The surface that this binder covers is a stretch of loops and short strands flanked by helices, where aromatic and aliphatic side chains lie among charged ones. It belongs to a bacterial FMN-dependent NADH:quinone oxidoreductase.

The target had this sequence: MKRLLYIISSPRKEKSKSGAIAHEFLQSYKLSNPDTVIDKLNLWDLSIPTFDGDKAAAKMTFFGEGTLHEELKSSWDKVVEVTERFSSADEYLITVPMWNGGIPWILKHYIDTISQPGLTFGFGAEGYFPLLKDKKACVIYTSGVYGAGVPIELGLDFQSTYLNWWLELVGITEVHSVKFLGNLVNPDADKEFSNALKSAHGIAKEFFAE

We started from a helical minibinder of 71 residues: SEEEELKEIEEEAREIADEAFMNAYEVLAKRKGVSVDSPEMREFEEKNKKIFQKKSLEQFVFLARYRRAQR

Structure prediction before any mutation:
């Protein structure tokens, strides 16, 4: 049965604009995909082990020699569980606010958890290569200040450049974006919000049918 | 028995390793715009498959153990 993983990285109440844009995508998506399971993952509700020295040591056994001690095994079961939840989905909807030019730390923590050699990416003599196939994503990028036309010395986009690169790294190469940037400072914010809603609806209808 | 369980886990880990590399093979052929039968993809396999599957073996074993525990 097809699964869409809806990943929420914003900590706010989502009656926020990003939540509304995601809701518009999902309404359009469900019309074309009535039997798909929508797996909602709010990263702020997710319990992931932090990576301390013991967990770093456990991870290194997957690159070389060593043994996994029993007390570390249950922590690593959680890592695998979270990774499998991600990798088993067919399609993704991700909301991503811009934090300090980049992605929120909770989303980076999630990415670090699920970026597992042998599970989501591989490596060999020539470097890294993807392990996921037949995946597609819609990413909703929002920001308060950064937006089109911001001079380089006043802001850079390490949000979409990083996340798009990472999605491709693991094999998610069909990525559609909805952008609603500069929403605290843009005098046309209401019009751009309406356009973002239309874009989300259209993307779901045109690229995520069936 | 413990020995039989380990043998089954190792066999399942090998299946996981084969599937993982096949996914990479297919994704990269598509990304490069070439046939899976192309010399380019044969070269990818020759350079990377053994290293990948050997170095990631413990992860494949761990995933096999995890999936068995879920049954």
């Amino acid at each position: 049965m097809k699964r869409l993983l809806y990943i929420i990285s914003s900590p706010r109440k989502e009656k926020s604009k990003s939540g509304a844009i995601a809701h518009e995508f999902l309404q359009s998506y469900k019309l074309s995909n009535p039997d798909t399971v929508i797996d909602k993952l709010n990263l702020w509700d997710l319990s992931i082990p932090t990576f301390d020295g013991d967990k770093a040591a456990a991870k290194m056994t997957f690159f070389g020699e060593g043994t996994l001690h029993e007390e570390l095994k249950s922590s690593w079961d959680k890592v695998v569980e979270v990774t499998e939840r991600f990798s088993s989905a067919d399609e993704y909807l991700i909301t991503v606010p811009m934090w300090n030019g980049g992605i929120p730390w909770i989303l980076k923590h999630y990415i670090d958890t699920i970026s597992q050699p042998g599970l989501t990416f591989g490596f060999g003599a020539e470097g890294y290569f993807p392990l996921l196939k037949d995946k597609k994503a819609c990413v909703i990028y929002t920001s308060g200040v950064y937006g089109a036309g911001v001079p380089i010395e006043l802001g850079l986009d390490f949000q979409s450049t990083y996340l798009n690169w990472w999605l491709e790294l693991v094999g998610i190469t069909e990525v559609h974006s909805v952008k609603f940037l500069g929403n605290l400072v843009n005098p046309d914010a209401d019009k751009e919000f309406s356009n973002a809603l239309k874009s989300a609806h259209g993307i779901a209808k045109e690229f995520f049918a069936e | 028995s413990e020995e039989e369980e380990l043998k089954e886990i190792e066999e399942e880990a090998r299946e996981i390793a084969d599937e993982a590399f096949m996914n990479a093979y297919e994704v990269l052929a598509k990304r490069k715009g070439v046939s899976v039968d192309s010399p380019e993809m044969r070269e990818f396999e020759e350079k990377n498959k053994k290293i990948f599957q050997k170095k990631s073996l413990e992860q494949f074993v761990f995933l096999a153990r995890y999936r068995r525990a879920q049954r």

Every structure and every effect on binding that I describe was computed, and none was measured at the bench. Each trial mutated the running best, which at first was the starting design.

In the first trial, the binder mutations R31K and F52V together weakened predicted binding. One shortened a positive side chain in helix 1, and the other removed an aromatic ring from helix 2. Neither this variant nor the start could be placed reliably on the target, and I could not separate the two effects.

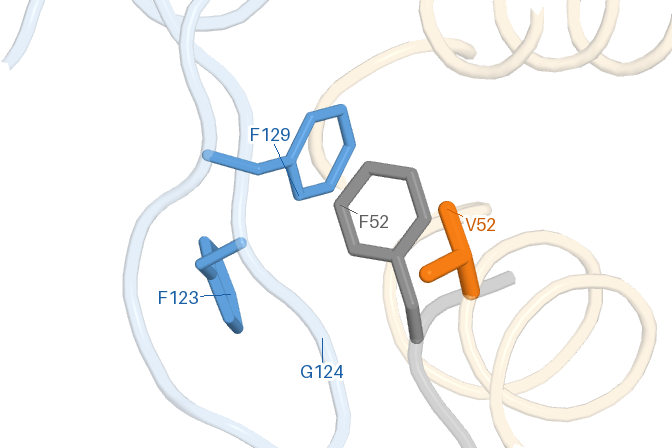
F52V is shown with target F123, G124 and F129, the old binder overlaid on the new pose, with the old side chain gray, the new one orange and target residues blue. Dashes in these pictures mark polar contacts in a single prediction; only those that persist from model to model count as bonds in the text.

The computed effect of F52E alone, judged against the running best, was a reduction in binding. The pose remained uncertain, but both replacements had removed the ring, hinting that a large hydrophobic side chain mattered here.

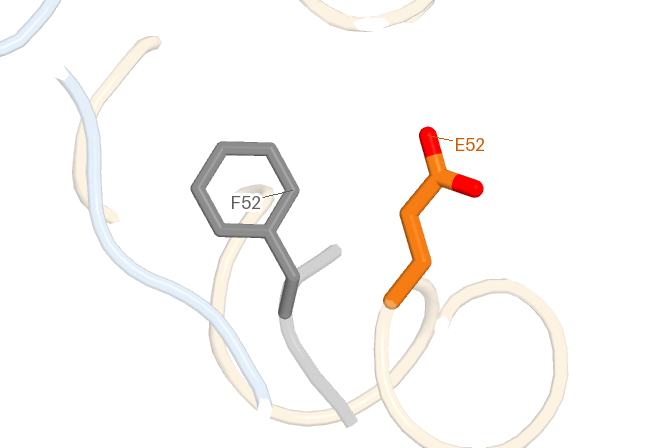
F52E is shown with the old binder overlaid on the new pose and no target residue near enough to draw.

Next came E58F, in helix 2; binding dropped, according to the model. An acid had become an aromatic residue, and there were no trustworthy contacts to explain the loss.

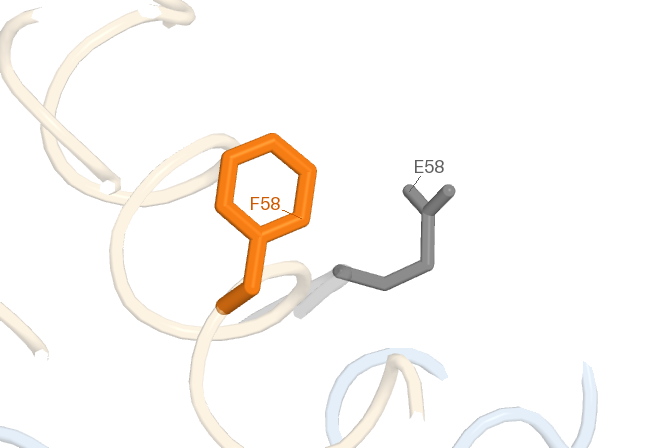
E58F is shown with the old binder superimposed on the new pose and no target residue within drawing range.

Had K47Y and F52L been adopted, the target would have been held more weakly, by prediction. Again no dependable pose emerged. Leucine may have been a poor substitute for the ring, though the tyrosine in the same helix could also have been responsible.

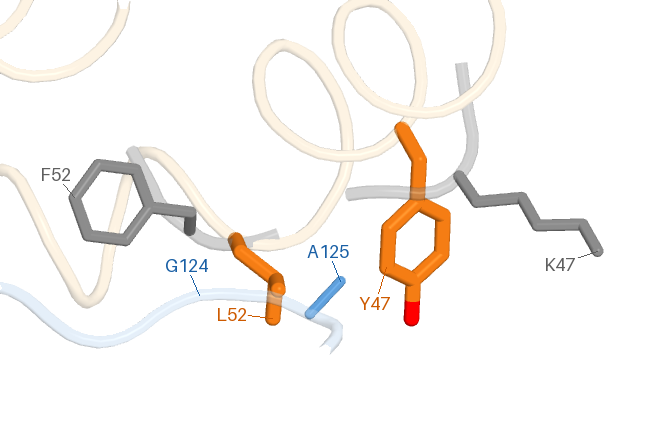
K47Y and F52L are shown with target G124 and A125, the old binder overlaid on the new pose.

With N48I in place, modelled binding fell. This helix 2 mutation removed an amide capable of hydrogen bonding, but the placement was too uncertain to identify a lost partner.

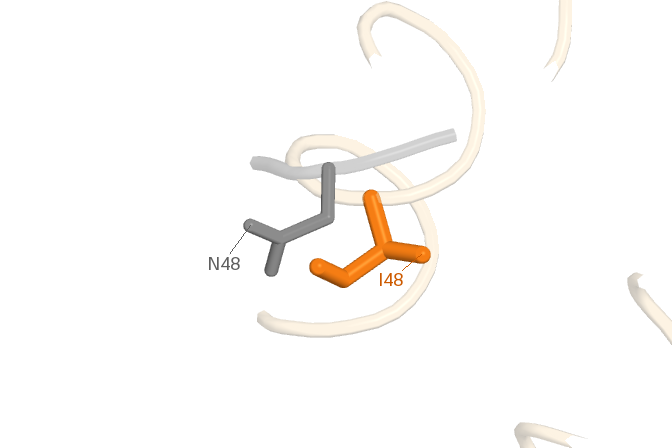
N48I is shown with the old binder laid over the new pose and no target residue close enough to include.

F44L, also in helix 2, weakened predicted binding. Leucine kept the hydrophobic character but offered a smaller surface and no flat face. Without a settled pose, that explanation was only a guess.

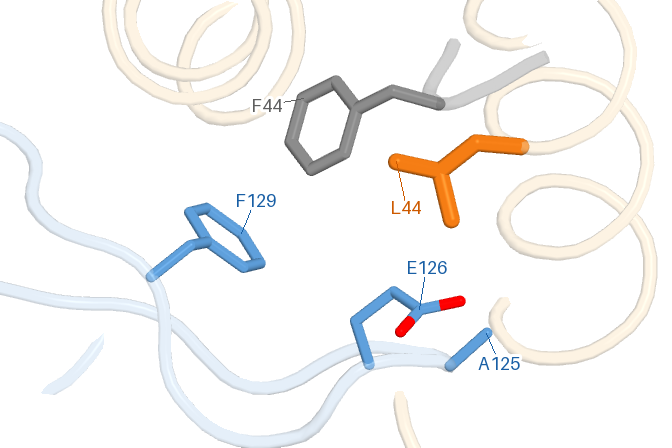
F44L is shown with target A125, E126 and F129.

The effect of K47H on computed binding was probably a reduction. Histidine is shorter than lysine and mostly uncharged, so reach or charge might have mattered, as with the earlier tyrosine, although no reliable contacts were available to check.

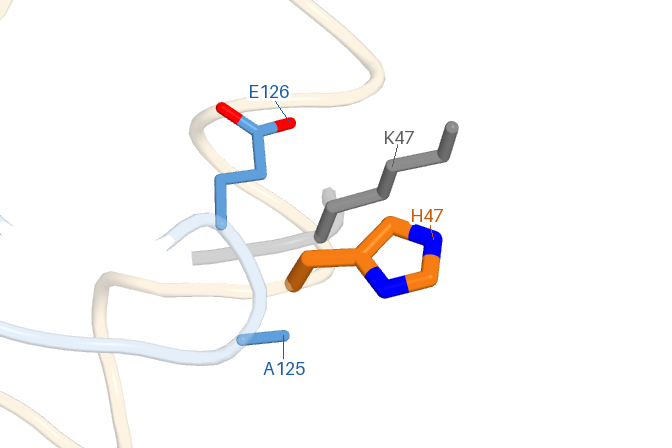
K47H is shown with target A125 and E126.

The next trial paired E26K with Q59F; binding dropped in the model. It reversed a charge in helix 1 and exchanged an amide for a ring in helix 2. The pose was unresolved, neither mutation could be singled out, and the start remained the running best.

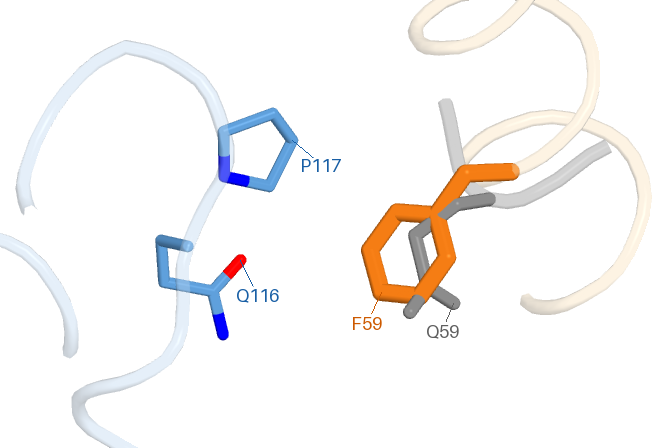
Q59F is shown with target Q116 and P117, the old binder overlaid on the new pose.

Once L57F was introduced, the target was predicted to be held far more tightly, and this became the running best. The binder now had a credible pose, yet its F57, in helix 2, made no consistent contact with the target. The ring may have helped the binder's own helices pack, but the contacts did not explain the gain.

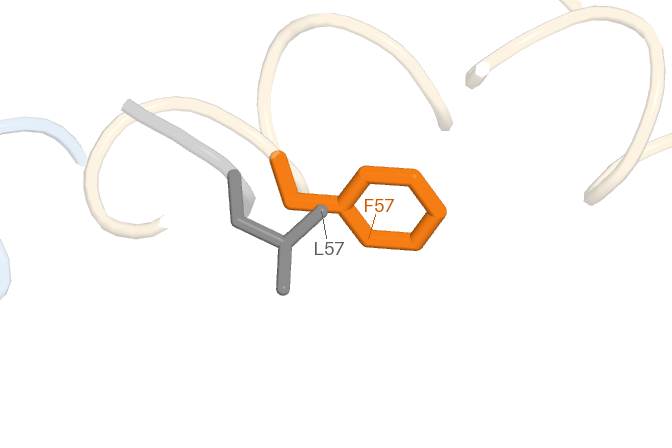
L57F is shown with no target residue near enough to draw.

With F44W in place, predicted binding fell sharply. Tryptophan still lay against target F129, as phenylalanine had. However, binder K47 lost its packing against target E126, and binder N48 lost both its contact with target G124 and its hydrogen bond to the E126 backbone. Since leucine had also fared worse, I inferred a close fit for phenylalanine, which stayed.

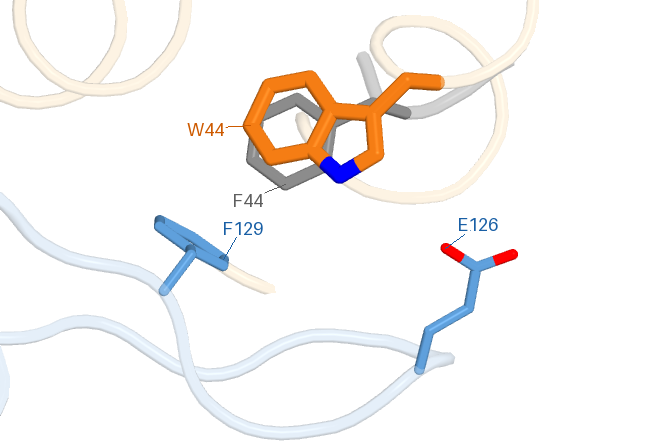
F44W is shown with target E126 and F129.

A20K, in helix 1, strengthened modelled binding and was carried forward. Alanine had only grazed target G118 and L131, whereas lysine hydrogen-bonded to the backbone of target L119. Its long, amine-tipped chain seemed suited to reaching a loop carbonyl. Binder Q59 also gained packing against target P117, although binder K47 and N48 lost contacts with target E126.

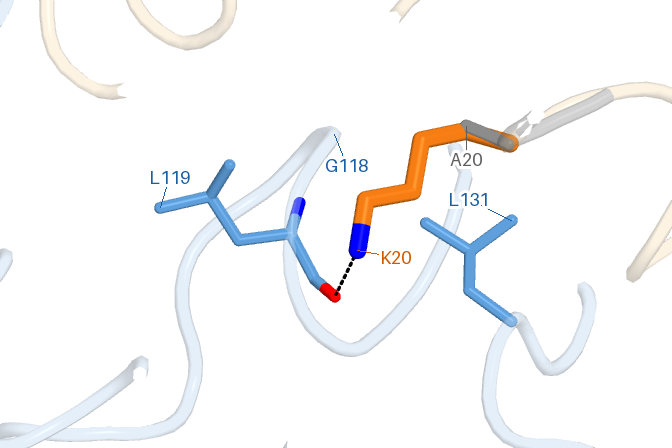
A20K is shown with target G118, L119 and L131.

The predicted effect of A24G, judged against that new running best, was an improvement, so it was kept too. Alanine in helix 1 had rested on target F129, while glycine only brushed F129, P130 and L131. Binder K20 gained packing against target L119, but binder N23 and L28 lost theirs against target K133 and P130, respectively. Removing the methyl group perhaps let the helix settle differently; the contacts alone gave no clear reason.

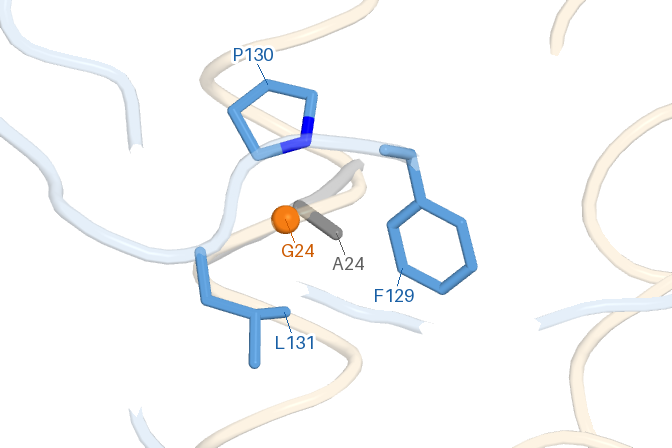
A24G is shown with target F129, P130 and L131.

Then came E26Y with E58N; binding rose, according to the model, and both were retained. In helix 1, tyrosine gave up glutamate's salt bridge to target K133 but still lay against that lysine. In helix 2, asparagine packed against target F62, where glutamate had only skimmed target T61.

Elsewhere, binder N23 and K55 gained contacts with target K133 and F63, respectively, and binder K20 traded packing for its earlier backbone hydrogen bond. Binder S56 lost a hydrogen bond to target G118, and binder Q59 its packing against target P117. The new packing may have outweighed the losses, but neither mutation could take the credit alone.

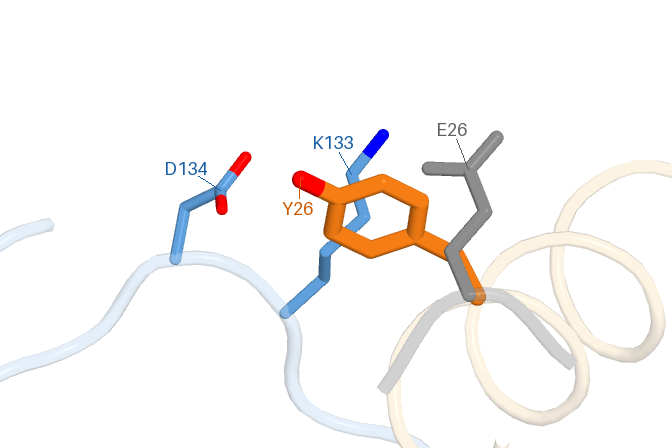
E26Y is shown with target K133 and D134.

Had L28I been adopted, the target would have been held about as tightly, by prediction. Both isomers reached from helix 1 to target F129 and P130, suggesting that this hydrophobic patch tolerated either branching pattern. The running best kept leucine.

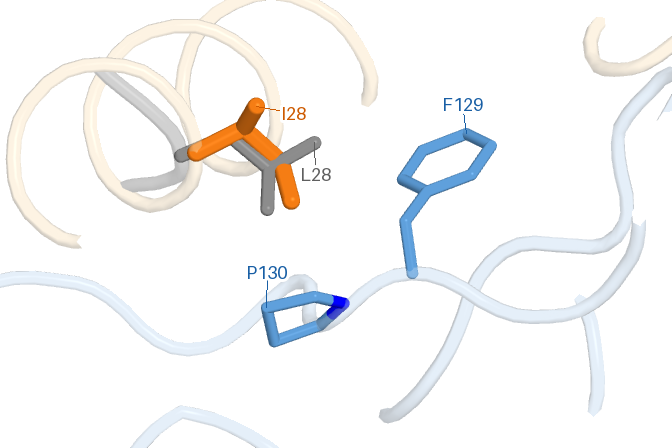
L28I is shown with target F129 and P130.

With N23D in place, computed binding stayed roughly level. Aspartate in helix 1 preserved the packing against target K133 and added a salt bridge to it. Meanwhile, binder K20 and S56 lost hydrogen bonds to the backbones of target L119 and F62, possibly cancelling the benefit. Asparagine stayed.

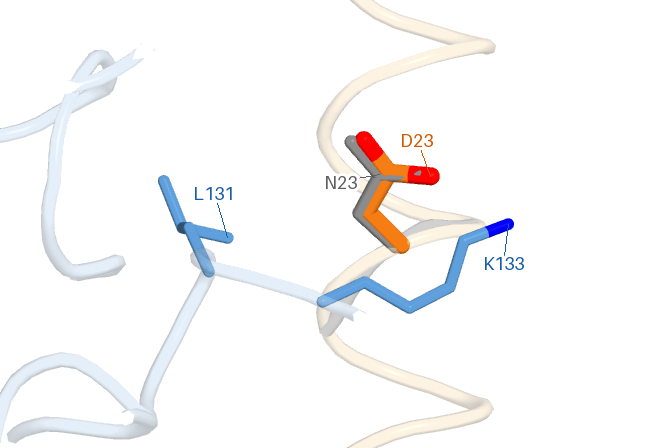
N23D is shown with target L131 and K133.

The best design overall therefore carried A20K, A24G, E26Y, L57F and E58N, and was predicted to bind far better than the start, with a confidently modelled interface.

Its sequence was: SEEEELKEIEEEAREIADEKFMNGYYVLAKRKGVSVDSPEMREFEEKNKKIFQKKSFNQFVFLARYRRAQR

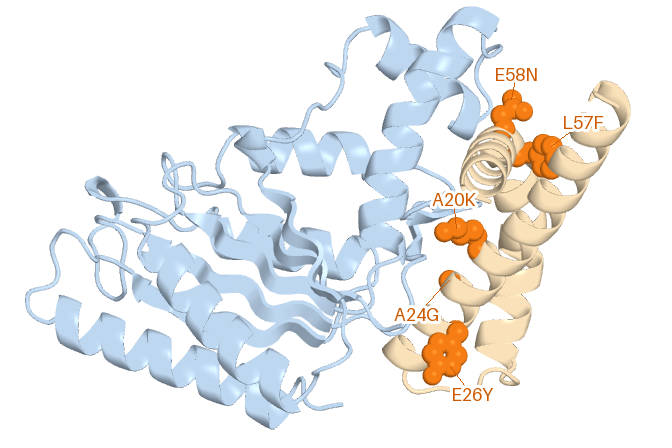
The whole final complex is shown with the target pale blue, the binder pale orange and the side chains that differ from the start as orange spheres.

So what did this target want? The predictions favored hydrophobic cover for target F129 and P130, supplied by binder F21, V27, F44, F52 and either leucine or isoleucine at 28. Against the target's helices, binder F62, L63 and Y66 provided more packing, though these were never varied. Polar side chains completed the interface: binder K20, R31 and N48 bonded to the target's backbone, Q59 to target W76, Q116 and P117, and K47 and R67 paired with target E126 and E84, respectively.

The predictions also favored glycine at binder position 24, tyrosine at 26 together with asparagine at 58, and phenylalanine at 57, despite its lack of steady target contact. They argued against resizing binder F44, replacing the ring at 52, or putting isoleucine at 48 or phenylalanine at 58, and probably against giving up lysine at 47.